# Exploring a minibinder against AmmeMemoRadiSam system protein A

The binder covers an exposed strand edge, a neighboring helix and the surrounding loops of AmmeMemoRadiSam system protein A from Methylomonas. All structures and binding outcomes here are computed rather than measured.

Target: MPLTKPQQNVLLSLAWQSIAHGLKTGKPLTFDSASYPAALLEPRSTFVVLEYHQQPRGCVGNLEAVRPLAEDVSENAFAAAFCDRHSPSVIDAELDELEIHIDLLSPLEPLHFSSEMDLVSQLRPHLDGLVLQDGSHHASFLPSNWETLHSPMRFLQHLKQKAGLPQAYWSKTIKASRFTTACIR

Starting 70-residue binder: MRAFEIVKFGDSITYTDLASGAFFTLSFPGLSKEELEEVLEVLRRARDRSPREAFEALSEEYERILERKR

Predicted complex (target, then binder):
């Protein structure tokens, strides 16, 4: 079930509250499960994205759903705002001009393929995020990465490079999973 | 202003400097979720951090936590 607009607004408000709390205390907002409806307590993966004057400022997220949705948003918002050093007065001045969006990830869907071309044929431009793994090599692209990597073959070749693999690399042990995102703003 | 992306997956993180596209991936096996967050907190303490400095800070904090557990 997609989140309702009121539920989305709760998450956006929570992201802002976590940042405001972090400015005052240096810590993310304390998570209290009793404060949220059940839909926001299901484990889900999110990315919280901060922009300043139409430029990215910070982006933090998990590819796996390991904590309740509301907690994930609160922690990611804090991390996105504070993984770089800021004075409190600088952060206060920025708050009025920051923009936040939250990317809510679908569960990772393992892909089944018999060849590289089979995998390439399954990719959906501008829709799929992709996680690629082979042993200790792994990397991911979000759906937004299609904006600069227009074809499925190029998308996969660059993802291999990000994983530390040659663009032409292929093996029987490669694993791939896809996901989609829903933007909350 | 420095722009970055942090992607967590399993016991690993990938840090990307969005201006340059430079990135690294580090794995933190043996840490609890709370300990992984403690490692990531070190990034808040560094000013004007390059990807190399971020890599070094995260690696040093990971080693410190492992030594604490011994």
């Amino acid at each position: 079930m997609p989140l309702t607009k009121p539920q989305q607004n709760v998450l956006l408000s929570l992201a802002w509250q976590s940042i405001a709390h972090g400015l005052k205390t240096g810590k993310p907002l304390t998570f209290d499960s009793a404060s949220y409806p059940a839909a926001l307590l299901e484990p889900r993966s999110t990315f919280v994205v901060l922009e300043y004057h139409q430029q990215p400022r910070g982006c933090v997220g998990n590819l796996e759903a390991v904590r309740p949705l509301a907690e994930d948003v609160s922690e990611n918002a804090f991390a996105a705002a504070f993984c770089d050093r800021h004075s409190p007065s600088v952060i206060d001045a920025e708050l009025d001009e920051l923009e936040i969006h939250i990317d809510l990830l679908s569960p990772l869907e393992p892909l089944h393929f018999s060849s590289e071309m089979d995998l390439v044929s399954q990719l959906r431009p501008h829709l799929d995020g992709l996680v690629l793994q082979d042993g200790s090599h792994h990397a991911s692209f979000l759906p937004s990465n299609w904006e600069t990597l227009h074809s499925p073959m190029r998308f996969l070749q660059h993802l291999k490079q990000k994983a530390g693999l040659p663009q032409a690399y292929w093996s029987k042990t490669i694993k791939a999973s896809r996901f989609t995102t829903a933007c909350i703003r | 202003m420095r722009a970055f992306e942090i992607v967590k997956f399993g016991d690993s993180i990938t840090y990307t400097d969005l201006a340059s596209g430079a990135f690294f991936t580090l794995s933190f096996p043996g840490l609890s979720k709370e300990e992984l967050e403690e490692v990531l907190e070190v990034l808040r303490r560094a000013r004007d951090r390059s990807p190399r400095e971020a890599f070094e800070a995260l690696s040093e904090e990971y080693e410190r936590i492992l030594e604490r557990k011994r």

Each trial mutates the parent, the best design so far. Mutated residues always belong to the binder, and the partners they touch belong to the target.

## Trial 1: A3V, K8R, F9L, F23G

Ala3 touches target Arg57, Lys8 pairs backbones with Gly61 and Leu63, and Phe23 meets Lys162. Phe9 lies against Leu63, Glu64, Val131, Gln133 and His138. Might this variant be expected to bind more poorly?

Result: Yes, poorer binding is predicted. Arg8 adds a hydrogen bond to target Asn62, but Leu9 lets go of Val131 and Gln133, and Gly23 loses Lys162. The smaller side chains probably cover too little surface.

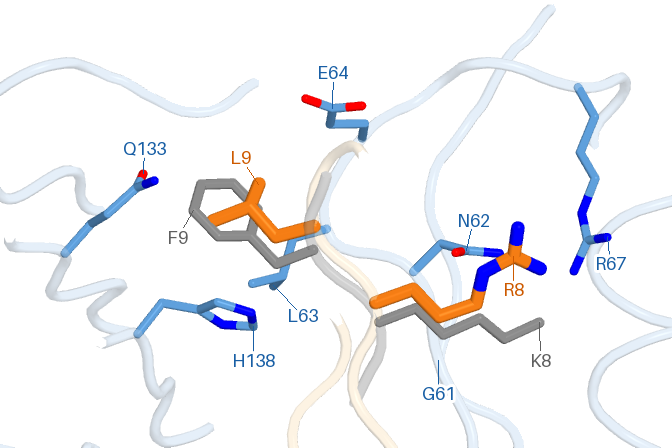
K8R and F9L near target Asn62, Leu63 and His138, with old side chains gray, new ones orange and target residues blue. Here and below, any dashes link polar atoms that lie close in one sampled model; the text counts only contacts that most of the models share.

## Trial 2: F4Y, K8R, L40A

Phe4 nestles among target Gly58, Val60, Ala80 and Cys83, Lys8 sits near Arg67, and Leu40 has no lasting partner. True or false: this variant is predicted to outperform the parent?

Result: False, it should badly underperform, and no reliable complex emerges. Tyrosine's hydroxyl may suit that nonpolar site poorly, while Ala40 could loosen the binder's fold.

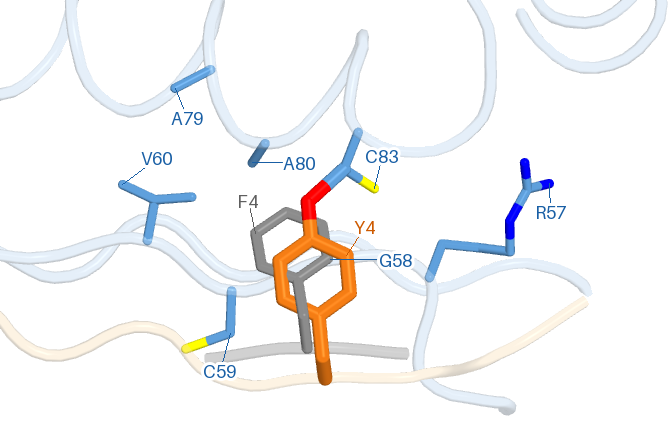
F4Y beside target Val60, Ala80 and Cys83.

## Trial 3: R2G, E5A, I6D

Arg2 grazes target Arg57 and Asp84, and Glu5 touches Cys59. Ile6 pairs backbones with Cys59 and Gly61 and rests against Val60 and Cys83. Should we consider this a predicted downgrade?

Result: Yes, a large one, with the binder's placement uncertain. Asp6 is the likeliest cause, since burying a charge against nonpolar neighbors is costly.

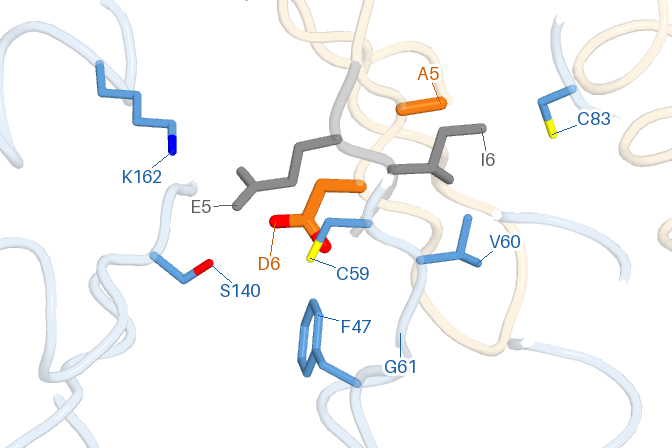
I6D and E5A, overlaid on the parent's pose, near target Cys59, Val60 and Cys83.

## Trial 4: E5Q, F23Y, L40F, F55K

Glu5 contacts target Cys59 and Phe23 contacts Lys162, while Leu40 and Phe55 have no regular partners. Plainly, do these mutations help or harm predicted binding?

Result: They help, and all four enter the parent. Gln5 and Tyr23 keep the same partners, and binder Arg2 gains a backbone hydrogen bond to target Arg57. These small differences leave the gain largely unexplained.

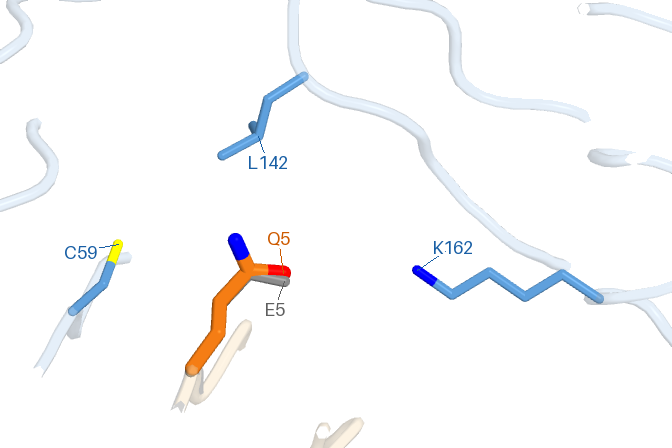
E5Q among target Cys59, Leu142 and Lys162.

## Trial 5: Q5E, F9R, D11R, A22E

Gln5 touches target Cys59, and Phe9 covers Leu63, Glu64 and Val131. Asp11 and Ala22 hold no partner. Are these mutations worth making?

Result: Probably not; binding is predicted to fall steeply. Glu5 forms a salt bridge with target Lys162, and Arg9 forms one with Glu64. Such exposed charge pairs may not repay the loss of an aromatic ring on a hydrophobic patch.

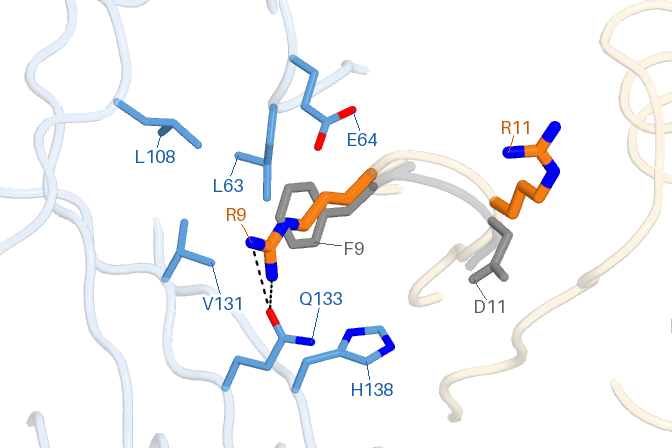
F9R and D11R with target Leu63, Glu64 and Val131.

## Trial 6: R2Q, K8Y, R44L, R45K

Arg2 makes a backbone hydrogen bond to target Arg57, and Lys8 lies by Asn62 and the like-charged Arg67. Arg44 leans on Phe78 and Ala79, while Arg45 is unengaged. Does predicted affinity go up or down?

Result: Down, by a lot. Tyr8 removes the like-charge pairing, but Gln2 loses Arg57 and Leu44 trades its helix contacts for Cys83. Those losses may matter more.

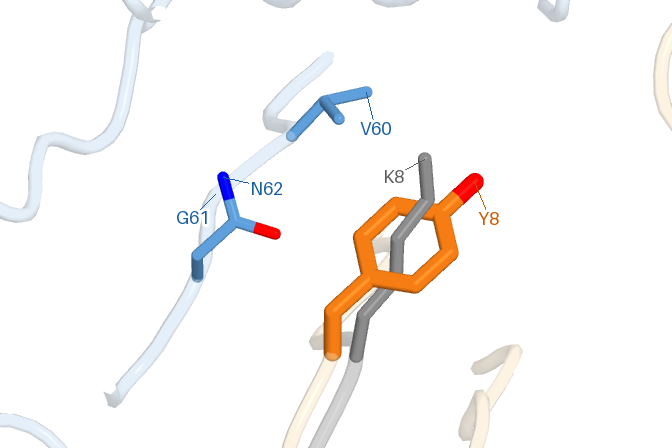
K8Y beside target Val60, Gly61 and Asn62.

## Trial 7: D11R, S27D, L36Y

Ser27 only brushes target His138, and neither Asp11 nor Leu36 has a consistent partner. Would you expect this variant to bind more poorly?

Result: No; it is predicted to bind far better and becomes the parent. Asp27 hydrogen-bonds to target His138, a natural partner for a carboxylate. Binder Lys33, Phe40 and Ala46 also engage target Val66, Ala79 and Asp84, respectively. Arg11 and Tyr36 remain unpartnered but could act indirectly, so no single mutation earns the credit.

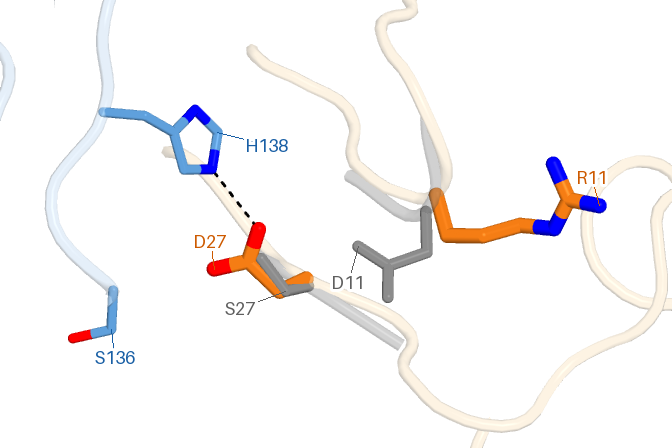
S27D and D11R with target Ser136 and His138.

## Trial 8: M1E, F4M, A46H

Met1 touches target Tyr52 and Arg57, and Ala46 touches Asp84. Phe4 pairs backbones with Arg57 and Cys59, its ring near Ala80 and Cys83. True or false: this variant should outperform the parent?

Result: False, the two are predicted to roughly tie, so the parent stays. Met4 loses the Arg57 bond but lies against target Val60, Ala80 and Cys83, suggesting that a flexible hydrophobic chain can stand in for the ring.

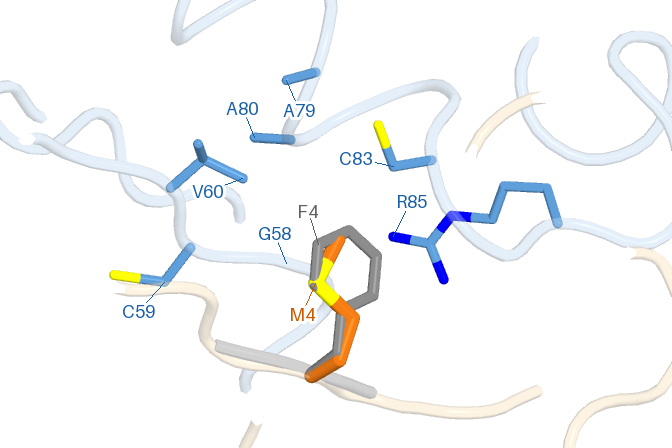
F4M among target Val60, Ala80 and Cys83.

## Trial 9: A3Y, I6E, K33R, R47I

Ala3 meets target Arg57, and Ile6 covers Val60 and Cys83. Lys33 hydrogen-bonds to the Val66 backbone, and Arg47 skims Asp84 through His86. Is a downgrade predicted?

Result: Yes, a severe one, without a dependable binding geometry. As in trial 3, an acid replaces Ile6, which strengthens the inference that this site needs a nonpolar side chain.

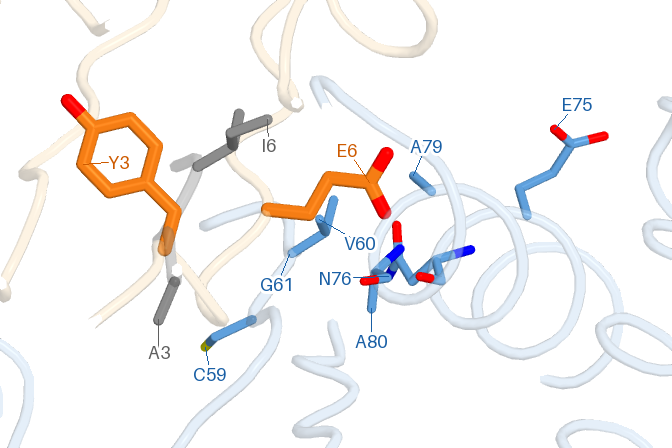
I6E and A3Y, overlaid on the parent's pose, near target Val60, Ala79 and Ala80.

## Trial 10: F4Y, K8R, Y15S, L18Q

Phe4 sits by target Ala80 and Cys83, and Lys8 by Asn62. Tyr15 hydrogen-bonds to Asp84, and Leu18 touches Pro56. Do these mutations help or harm?

Result: They harm predicted binding. Arg8 and Gln18 keep their partners, but Tyr4 leaves the nonpolar site for target Asp84, and Ser15 loses its bond. Both losses plausibly contribute.

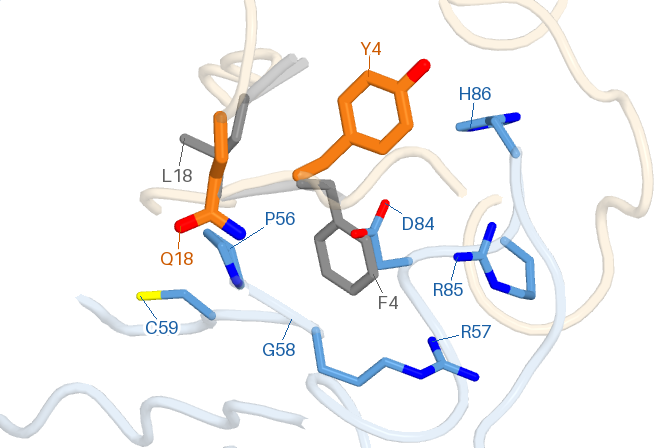
F4Y and L18Q near target Pro56, Cys59 and Asp84.

## Trial 11: Q5M, Y23E, R44M

Gln5 touches target Cys59, Tyr23 touches Lys162, and Arg44 spans Phe78 and Cys83. Is this set worth adopting?

Result: Not for binding; little change is expected, and the parent stays. Met5 adds target Leu142, Glu23 forms a salt bridge with Lys162, and Met44 adds Ala79 and Phe82. Extra contacts evidently need not improve the prediction.

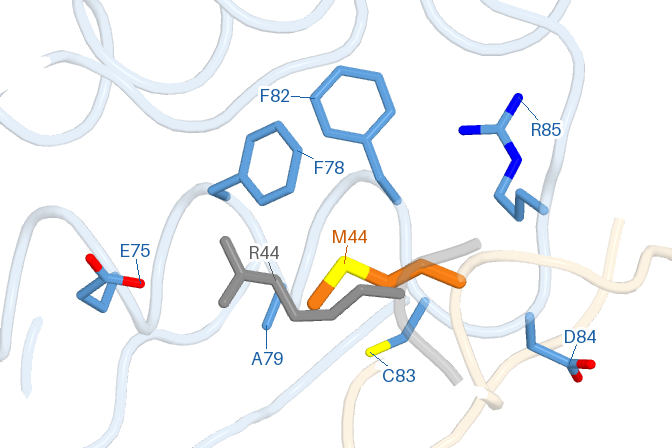
R44M along target Phe78, Ala79, Phe82 and Cys83.

## Trial 12: K8W, F9N, Y23E, R49K

Lys8 adjoins target Asn62, and Phe9 covers Leu63, Glu64, Leu108 and Val131. Tyr23 meets Lys162, and Arg49 makes a backbone hydrogen bond to Asp84. Which way does predicted affinity move?

Result: Sharply down, and the complex cannot be placed with confidence. Y23E was tolerated in trial 11, so suspicion falls more on bulky Trp8 and small, polar Asn9.

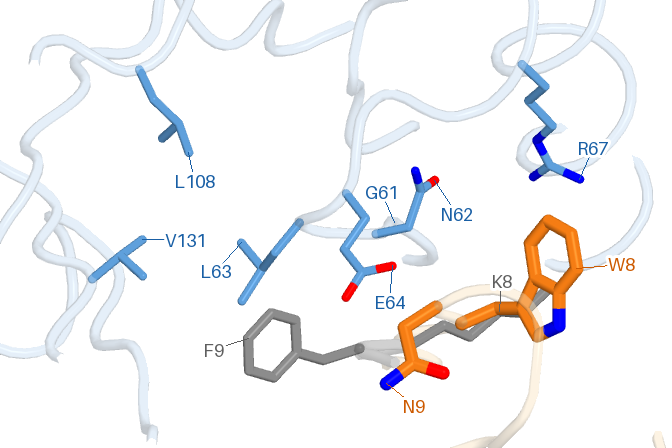
K8W and F9N near target Asn62, Leu63, Leu108 and Val131.

## Trial 13: L18R, R44K, R47K

Leu18 rests on target Pro56, Arg44 lies across Phe78 and Cys83, and Arg47 lightly touches the Asp84 loop. Might poorer binding be expected?

Result: No; predicted binding is similar, and the parent is kept. Lys44 retains target Phe78 and forms a salt bridge with Glu75, while Arg18 mostly releases Pro56. Long chains that reach Phe78 seem acceptable at position 44.

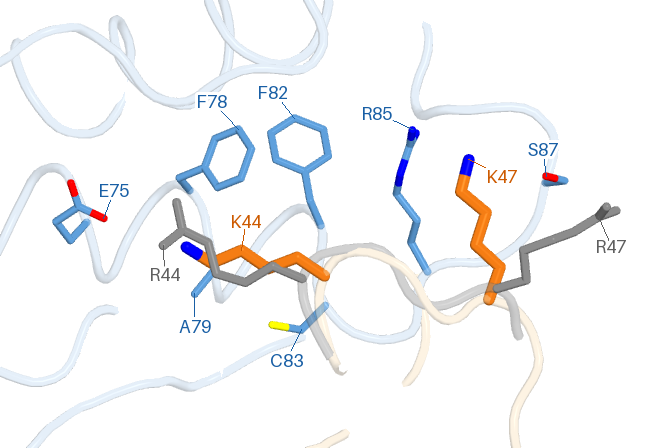
R44K and R47K near target Glu75, Phe78 and Arg85.

## Trial 14: F4M, F9E, D27G

Phe4 contacts target Ala80 and Cys83, Phe9 reaches Leu108 and Val131, and Asp27 hydrogen-bonds to His138. True or false: this variant would be expected to beat the parent?

Result: False, it is predicted to fall far short. Glu9 abandons target Leu108 and Val131, Gly27 loses His138, and Met4 keeps only its backbone bond to Cys59. Since Met4 was tolerated in trial 8, the other two mutations look more responsible.

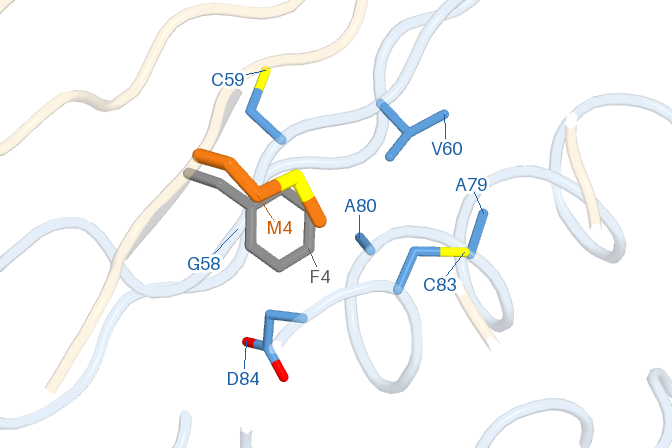
F4M near target Cys59, Ala80 and Cys83.

## Trial 15: A3E, F9L, D27N

Ala3 touches target Arg57, Phe9 spans Leu63, Glu64, Leu108 and Val131, and Asp27 bonds to His138. Should this count as a predicted downgrade?

Result: Yes, a large one. Asn27 preserves the hydrogen bond, but Glu3 shifts to target Pro56 and Leu9 misses Leu108 and Val131. Hydrophobicity alone seems insufficient at position 9, though losing Asp27's charge may also matter.

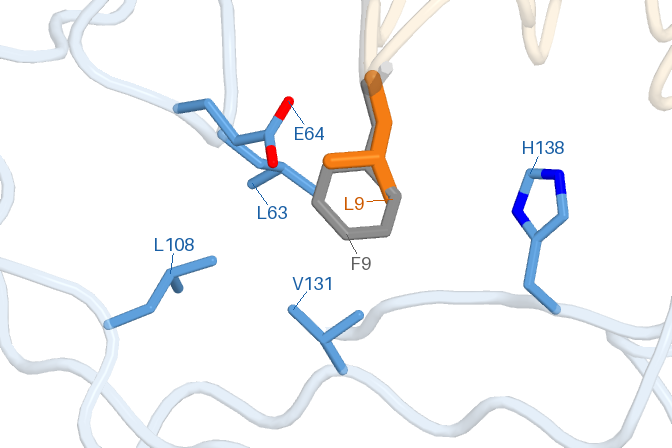
F9L near target Leu63, Leu108 and Val131.

## What this target wants

The best design comes from trial 7 and carries E5Q, D11R, F23Y, S27D, L36Y, L40F and F55K. Its modelled interface is confident, and it is predicted to bind far better than the start.

Final binder: MRAFQIVKFGRSITYTDLASGAYFTLDFPGLSKEEYEEVFEVLRRARDRSPREAKEALSEEYERILERKR

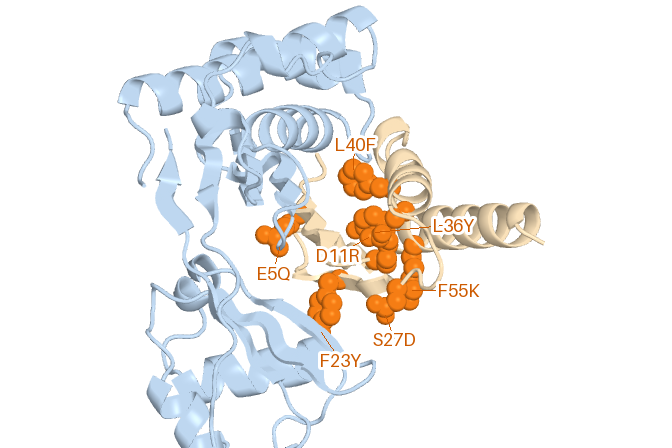
The final complex, with the target pale blue, the binder pale orange and side chains that differ from the start as orange spheres.

The predictions favor a binder strand, spanning Phe4 to Phe9, that pairs backbones with target Arg57, Cys59, Gly61 and Leu63. Its side chains should include phenylalanine, or possibly methionine, at position 4 against target Ala80 and Cys83, isoleucine at 6 against Val60, and phenylalanine at 9 reaching Leu108 and Val131. Around that strand, they favor binder Asp27 facing target His138, Tyr15 facing Asp84, and a long chain at 44 over Phe78. Positions 5 and 23 appear more permissive.

Because mutations always came in groups, individual blame remains an inference. Still, the predictions argue against tyrosine at 4, acids at 6, and smaller or charged residues at 9. Every variant replacing Lys8 also fares worse, despite the nearby target Arg67, and no new salt bridge comes with a predicted gain.